Varying a nanobody against a DNA repair methyltransferase

The surface that this nanobody covered on methylated-DNA--protein-cysteine methyltransferase from Pseudomonadota was built around a short, proline-containing loop and its flanking strands. Nearby lay a longer loop, a helix rich in basic side chains, and another helix bearing histidine, isoleucine and tryptophan. All structures and outcomes here were computed, and none was measured.

Target sequence: MADRKEKYHAIIASPCGMLGIVADDAVRCIDFLPARMAARSPATPLARATVRQLKAYFRDARWQFDLPLVLTGTEHQRRVWRVLQTIPVGEVLCYGDVARRLNSGARAVGGACGRNPLPIIVPCHRVVASNGLGGFSGGPVAHATDIKQWLLRHEGA

Starting nanobody: QVQLQESGGGLVQAGGSLRLSCAASERLENLALTGWYRQAPGKEREFVATINLLGITEYADSVKGRFTISRDNAKNTVYLQMNSLKPEDTAVYYCAADDFESVEPVRYWGQGTQVTVSS

Here is the predicted structure of the unmutated complex.
Amino acid sequence: MADRKEKYHAIIASPCGMLGIVADDAVRCIDFLPARMAARSPATPLARATVRQLKAYFRDARWQFDLPLVLTGTEHQRRVWRVLQTIPVGEVLCYGDVARRLNSGARAVGGACGRNPLPIIVPCHRVVASNGLGGFSGGPVAHATDIKQWLLRHEGA
Amino acid sequence: QVQLQESGGGLVQAGGSLRLSCAASERLENLALTGWYRQAPGKEREFVATINLLGITEYADSVKGRFTISRDNAKNTVYLQMNSLKPEDTAVYYCAADDFESVEPVRYWGQGTQVTVSS
């Protein structure tokens, strides 16, 4: 829809589908968008840099993002997201592992991971359930499990 | 730089089927989104179907349930199976592909193939 397109400073095609990027003076949001969403050229210098680094990551999973981020959320959510940023490419933690580090619960960690405003860059896909992949993304995203599986395979995890 | 070549168009009776093919000059794994669009005489080009690298598909409401998009990476080919064709499906069908290497969005188009559905 045109209304959703106006929010984003860039909309790009990617191996994970269409990505909407909000990046003005900081990178604020990455959304998974419907496949037919029209692409949008980066409208800000930071959106351009973000697109360049995302494409570098898609070419080589070992790319290290160097972008100014703003992670808006509760204190607990931000603590979870900071732990995610410590998980190296190719490695995973279980939700319980993250919860123990934070004196929190695995269910609460899962909720925070699902509300991650910057998937891919803040690697919530690197947190898995003890019996499988677990959930992914900030809300009902079609094919979320396929996206998470692709990211983990891309990273060699 | 990426060349797309459509084939499989033609004349078919209403209710019939056709399968369109789009051969790409590059590996499909290097194309983030591939799809089909169509343009009837005197109308704007409209979306028909897309498929991404994960195999996730999307269809225009007017073709949902009748058309199926698929891809064959070994043959560098994207297909559109069109069943239960109607005269309203008459159009030039274009293959499109998005490059994901460039920072700027780049879409490549084929030359088109004519589909004519007679009543």

Residues were numbered sequentially along each chain, without an antibody numbering scheme. Each candidate was compared with its parent, the best design up to that point.

Carrying Ser102Asn, the binder was predicted to be about as strong as the parent, which was retained. The backbone of Ser102, in CDR3, had hydrogen-bonded to target Lys55, whereas asparagine only grazed that residue. Binder Glu58 also lost its salt bridge to target Arg36, suggesting that neither interaction was essential.

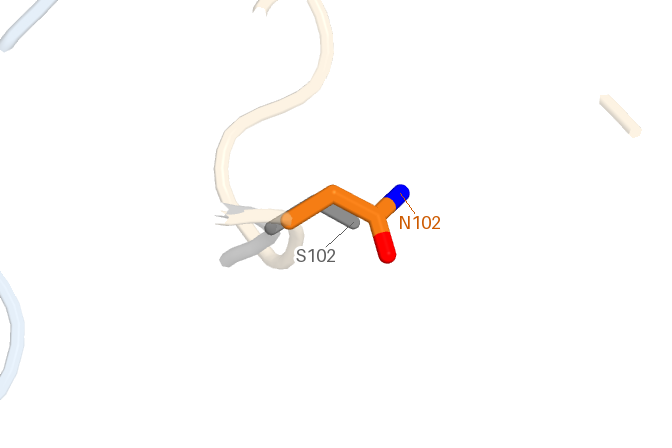
Ser102Asn is shown with the old side chain gray and the new one orange; target residues, blue in other close-ups, are too distant to appear. These views use one predicted model apiece and draw its polar contacts as dashes; a bond that most other predictions lack is treated as absent in the text.

With Glu104Ser + Pro105Leu, predicted recognition of the target deteriorated sharply. In CDR3, Glu104 had made a hydrogen bond to target Ser41 and a salt bridge to target Arg48, while Pro105 lay against target Ala39, Arg40 and Ser41. The candidate could not be placed reliably and was dropped. Losing the charge, the rigid ring or both may have been responsible.

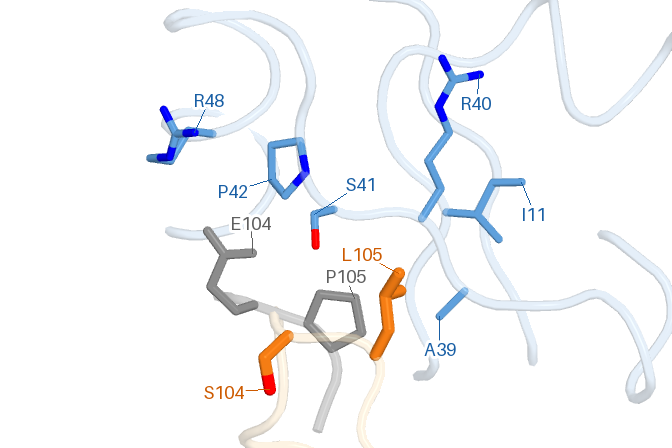
Glu104Ser + Pro105Leu is shown with target Ala39, Arg40, Ser41 and Arg48.

Weaker binding was computed for Tyr59Val + Pro105Thr, and the parent stayed. Tyr59 in CDR2 had only brushed target Arg36, so removing proline from its seat on the longer target loop seemed the likelier cause. However, the bound arrangement was uncertain, and neither mutation was tested alone.

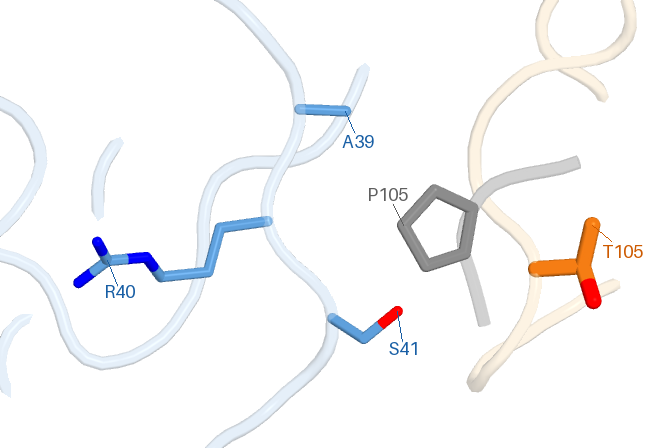
Pro105Thr is shown with target Ala39, Arg40 and Ser41.

Carrying Ser102Trp, the binder was expected to bind worse than the parent and was set aside. No dependable model showed what became of the backbone hydrogen bond to target Lys55. Since asparagine had been tolerated, the much larger indole may have been difficult to fit beside the basic helix.

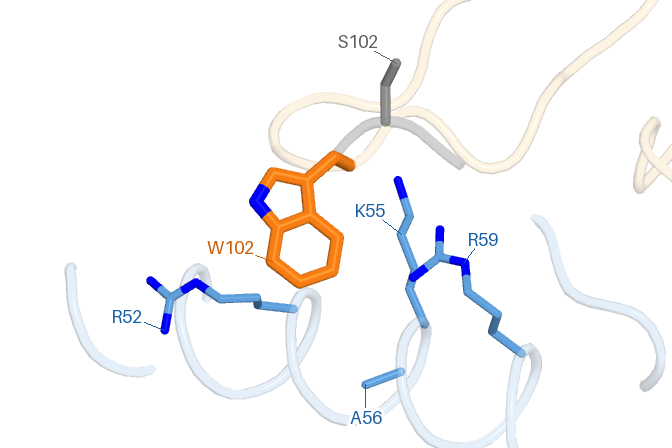
Ser102Trp is shown with target Arg52, Lys55, Ala56 and Arg59.

Leu54Ala made predicted binding much stronger, and this candidate became the parent. In CDR2, leucine had rested against target Cys16, Ile147 and Trp150. Alanine gave up the isoleucine contact but formed a backbone-to-backbone hydrogen bond with target Pro15, as did binder Leu53, while binder Asn52 settled against target Pro15 and Cys16. The smaller side chain apparently let CDR2 approach closely enough for the main chains to pair. The gain came despite the loss of two links, from binder Glu58 to target Arg36 and from the backbone of binder Phe100 to target Lys55.

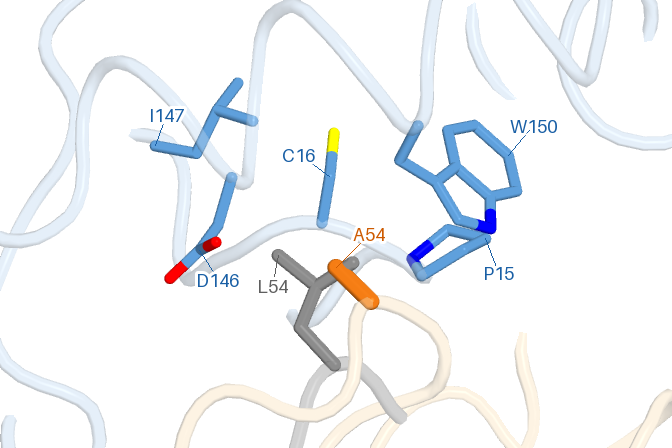
Leu54Ala is shown with target Pro15, Cys16, Ile147 and Trp150.

Modelled recognition deteriorated greatly with Ala32Tyr + Ile56Asp, which gave no trustworthy complex and was discarded. Ala32 in CDR1 had sat against target Ala13 and Ser14, and Ile56 in CDR2 against target His143, Asp146 and Ile147. Tyrosine may have crowded the first site, or aspartate may have been repelled by the acidic residue at the second.

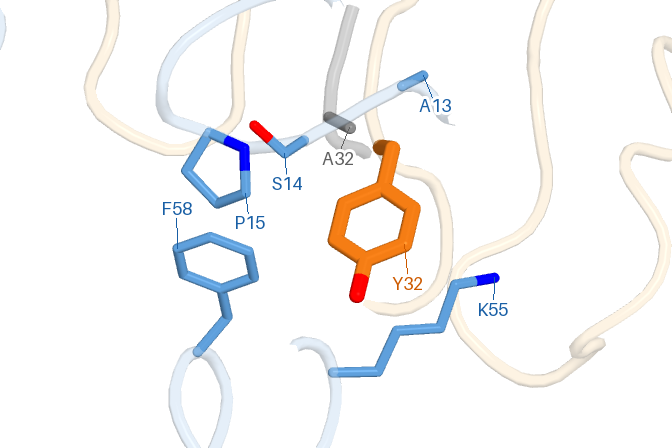
Ala32Tyr is shown with target Ala13, Ser14, Pro15, Lys55 and Phe58.

Essentially unaltered binding was computed for Thr57Asp + Ser102Phe, so the parent was kept. Binder position 57 still only skimmed target His143, and Phe102 preserved the backbone hydrogen bond to target Lys55, although binder Glu101 lost its salt bridge to target Arg59. An aromatic ring could thus fit at position 102, at least in this background.

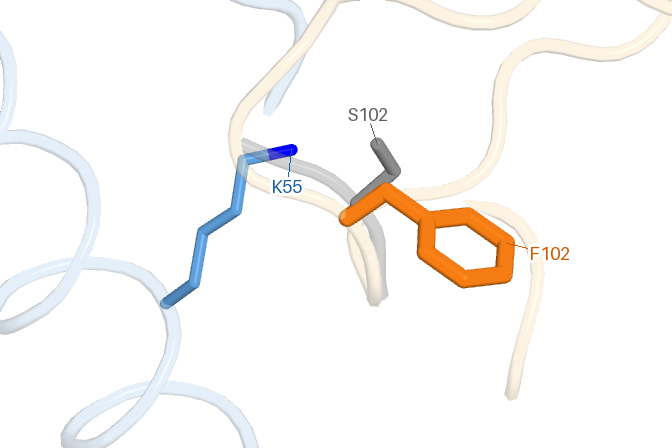
Ser102Phe is shown with target Lys55.

Carrying Val103Trp, the binder was predicted to bind far worse than the parent, which remained in place. Valine in CDR3 had nestled among target Pro42, Val51 and Arg52. The candidate had no well-defined bound position, plausibly because a site suited to a small branched group could not hold tryptophan.

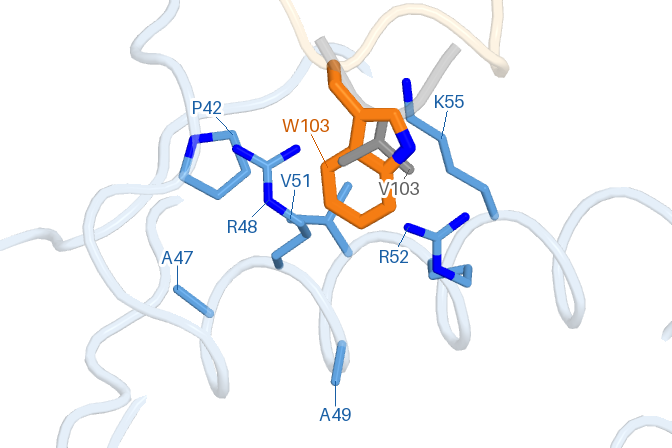
Val103Trp, laid onto the parent's pose, is shown with target Pro42, Arg48, Val51 and Arg52.

Ala32Pro + Arg107Lys made predicted binding much weaker and was not carried forward. Arg107 in CDR3 had no persistent target contact, which cast suspicion on position 32. Proline there could have distorted the binder backbone beside target Ala13 and Ser14, but the paired mutations and an uncertain complex left this unproven.

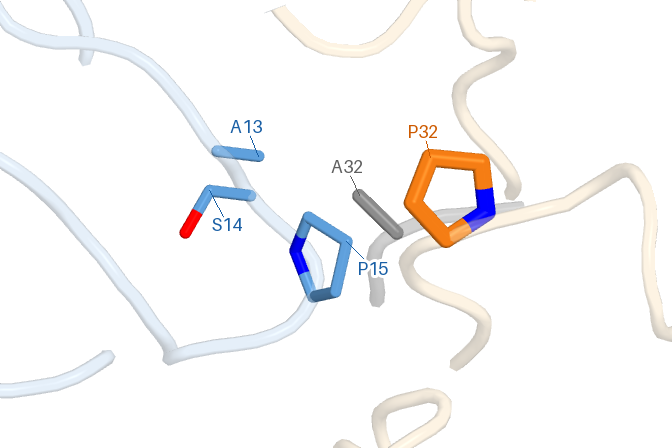
Ala32Pro is shown with target Ala13, Ser14 and Pro15.

With Thr34Val, the binder was predicted to differ little from the parent and did not replace it. This CDR1 mutation exchanged a hydroxyl for a methyl group, and neither residue engaged the target consistently.

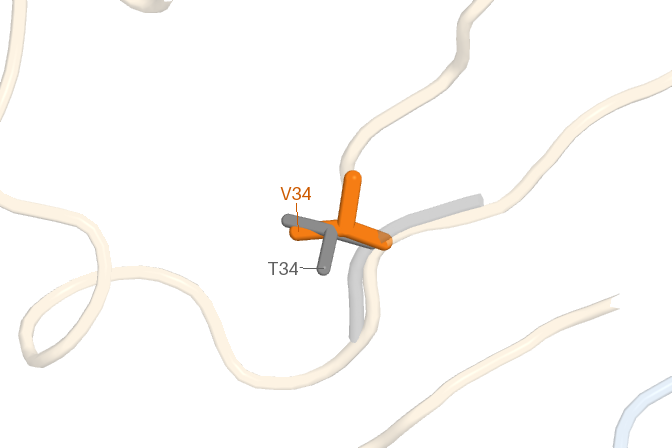
Thr34Val is shown with no target residue near enough to be drawn.

Predicted recognition improved with Asn52Ala, which was carried forward. Asparagine in CDR2 had lain against target Pro15 and Cys16, whereas alanine only lightly met target Pro15 and Gly17. Binder Ala54 lost contact with target Cys16, but binder Leu33 now reached target Ala13 and Met18, and binder Thr50 reached target Ala35. Trimming the polar side chain may have allowed these neighboring surfaces to close together.

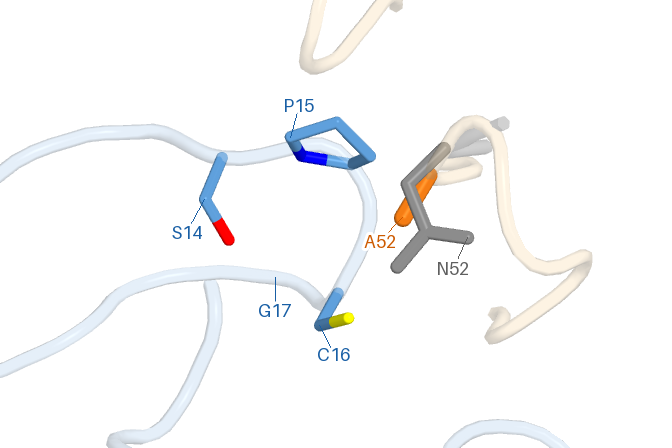
Asn52Ala is shown with target Ser14, Pro15, Cys16 and Gly17.

Far weaker binding was computed for Glu58Leu, and glutamate was retained. Both residues, in CDR2, lay against target Pro34 and Ala35, but only glutamate hydrogen-bonded to the backbone of that alanine. A leucine side chain cannot accept such a bond, which probably explained much of the loss. Binder Val103 also lost contact with target Arg48.

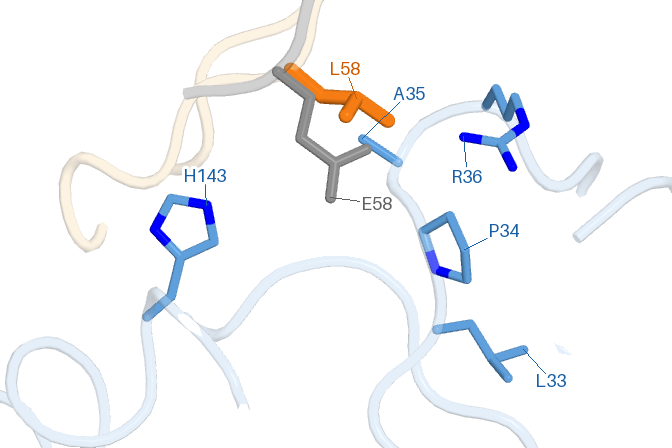
Glu58Leu is shown with target Leu33, Pro34, Ala35, Arg36 and His143.

Carrying Leu33Ile + Phe100Leu, the binder was predicted to bind better, and it became the new parent. Ile33 in CDR1 kept the contacts with target Ala13, Gly17 and Met18. In CDR3, Phe100 had touched target Ser14, Pro15, Lys55 and Phe58; leucine rested only on the proline but regained the backbone hydrogen bond to the lysine. Binder Phe47 gained contact with target Ala35, while binder Val103 drew away from target Pro42 and Arg48. The fit may have eased, although neither mutation could be credited alone.

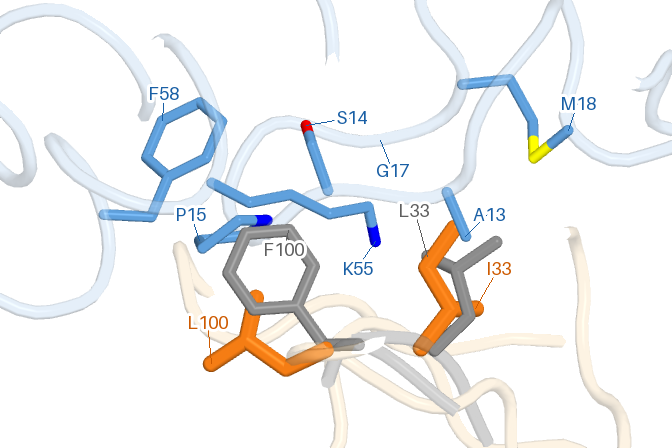
Leu33Ile + Phe100Leu is shown with target Ala13, Pro15, Met18, Lys55 and Phe58.

Glu101Asp made no appreciable difference to predicted binding and was not adopted. The shorter acid in CDR3 still formed the salt bridge to target Arg59. A new hydrogen bond from binder Asn30 to that arginine, and contact between binder Pro105 and target Arg40, brought no evident benefit.

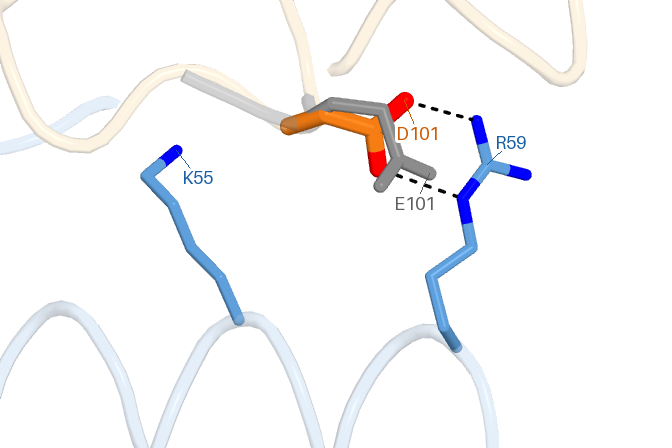
Glu101Asp is shown with target Lys55 and Arg59.

Carrying Ala32Arg, the nanobody was expected to be a far weaker binder than the parent and was rejected. Arginine still touched target Ala13 and Ser14, and binder Val103 regained target Pro42, so the contacts did not explain the decline. Together with the tyrosine and proline candidates, this single mutation suggested that the site preferred a small residue with an ordinary backbone.

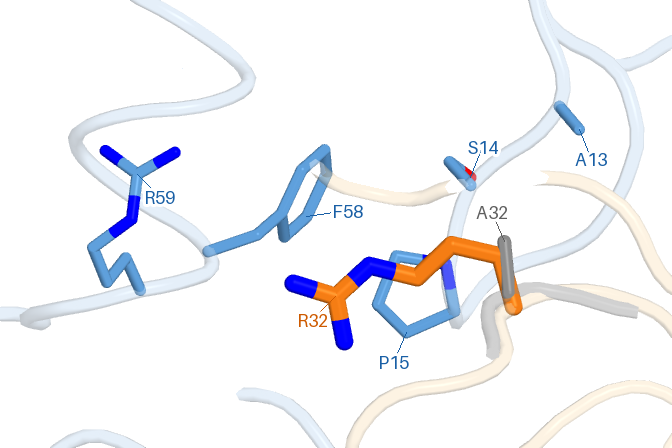
Ala32Arg is shown with target Ala13, Ser14, Pro15, Phe58 and Arg59.

With Ile56Pro, modelled recognition continued much as before, and the parent stood. Proline kept the CDR2 contacts with target His143 and Ile147 and exchanged target Cys16 for Asp146. Binder Asp99 gained a backbone hydrogen bond to target Lys55 while binder Phe47 left target Ala35, changes that may have offset each other.

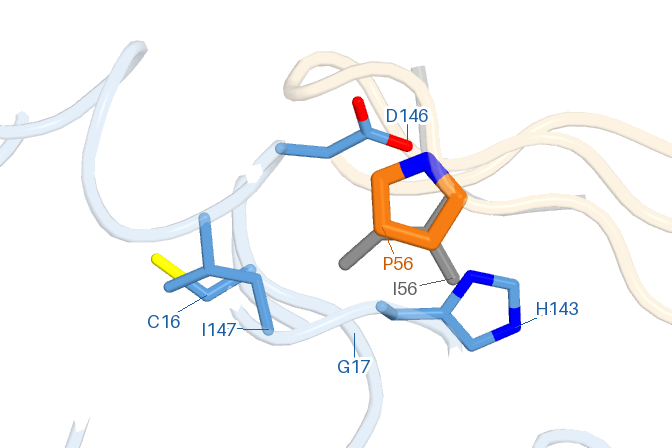
Ile56Pro is shown with target Cys16, His143, Asp146 and Ile147.

The best design overall carried Leu33Ile + Asn52Ala + Leu54Ala + Phe100Leu. It had a confidently modelled interface and was predicted to bind far better than the starting nanobody.

Final sequence: QVQLQESGGGLVQAGGSLRLSCAASERLENLAITGWYRQAPGKEREFVATIALAGITEYADSVKGRFTISRDNAKNTVYLQMNSLKPEDTAVYYCAADDLESVEPVRYWGQGTQVTVSS

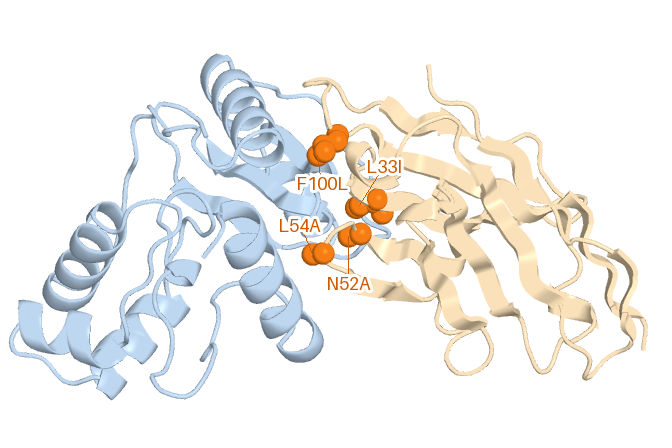
The whole final complex is shown with the target pale blue, the binder pale orange, and side chains that differ from the start as orange spheres.

For this target, the predictions favored small side chains around its short loop: alanine at binder positions 32, 52 and 54, with the backbones of residues 53 and 54 bonded to target Pro15. They also favored isoleucine at 33 and leucine at 100, tested only as a pair, glutamate at 58 to bond to the backbone of target Ala35, and compact valine at 103 against the basic helix. Binder Glu104 and Pro105 appeared worth keeping, although their separate contributions were unresolved. Binder positions 34, 56, 57, 101 and 102 allowed some variation. The changes to avoid were a large residue or probably proline at 32, a hydrophobic replacement for Glu58, and tryptophan at 102 or 103.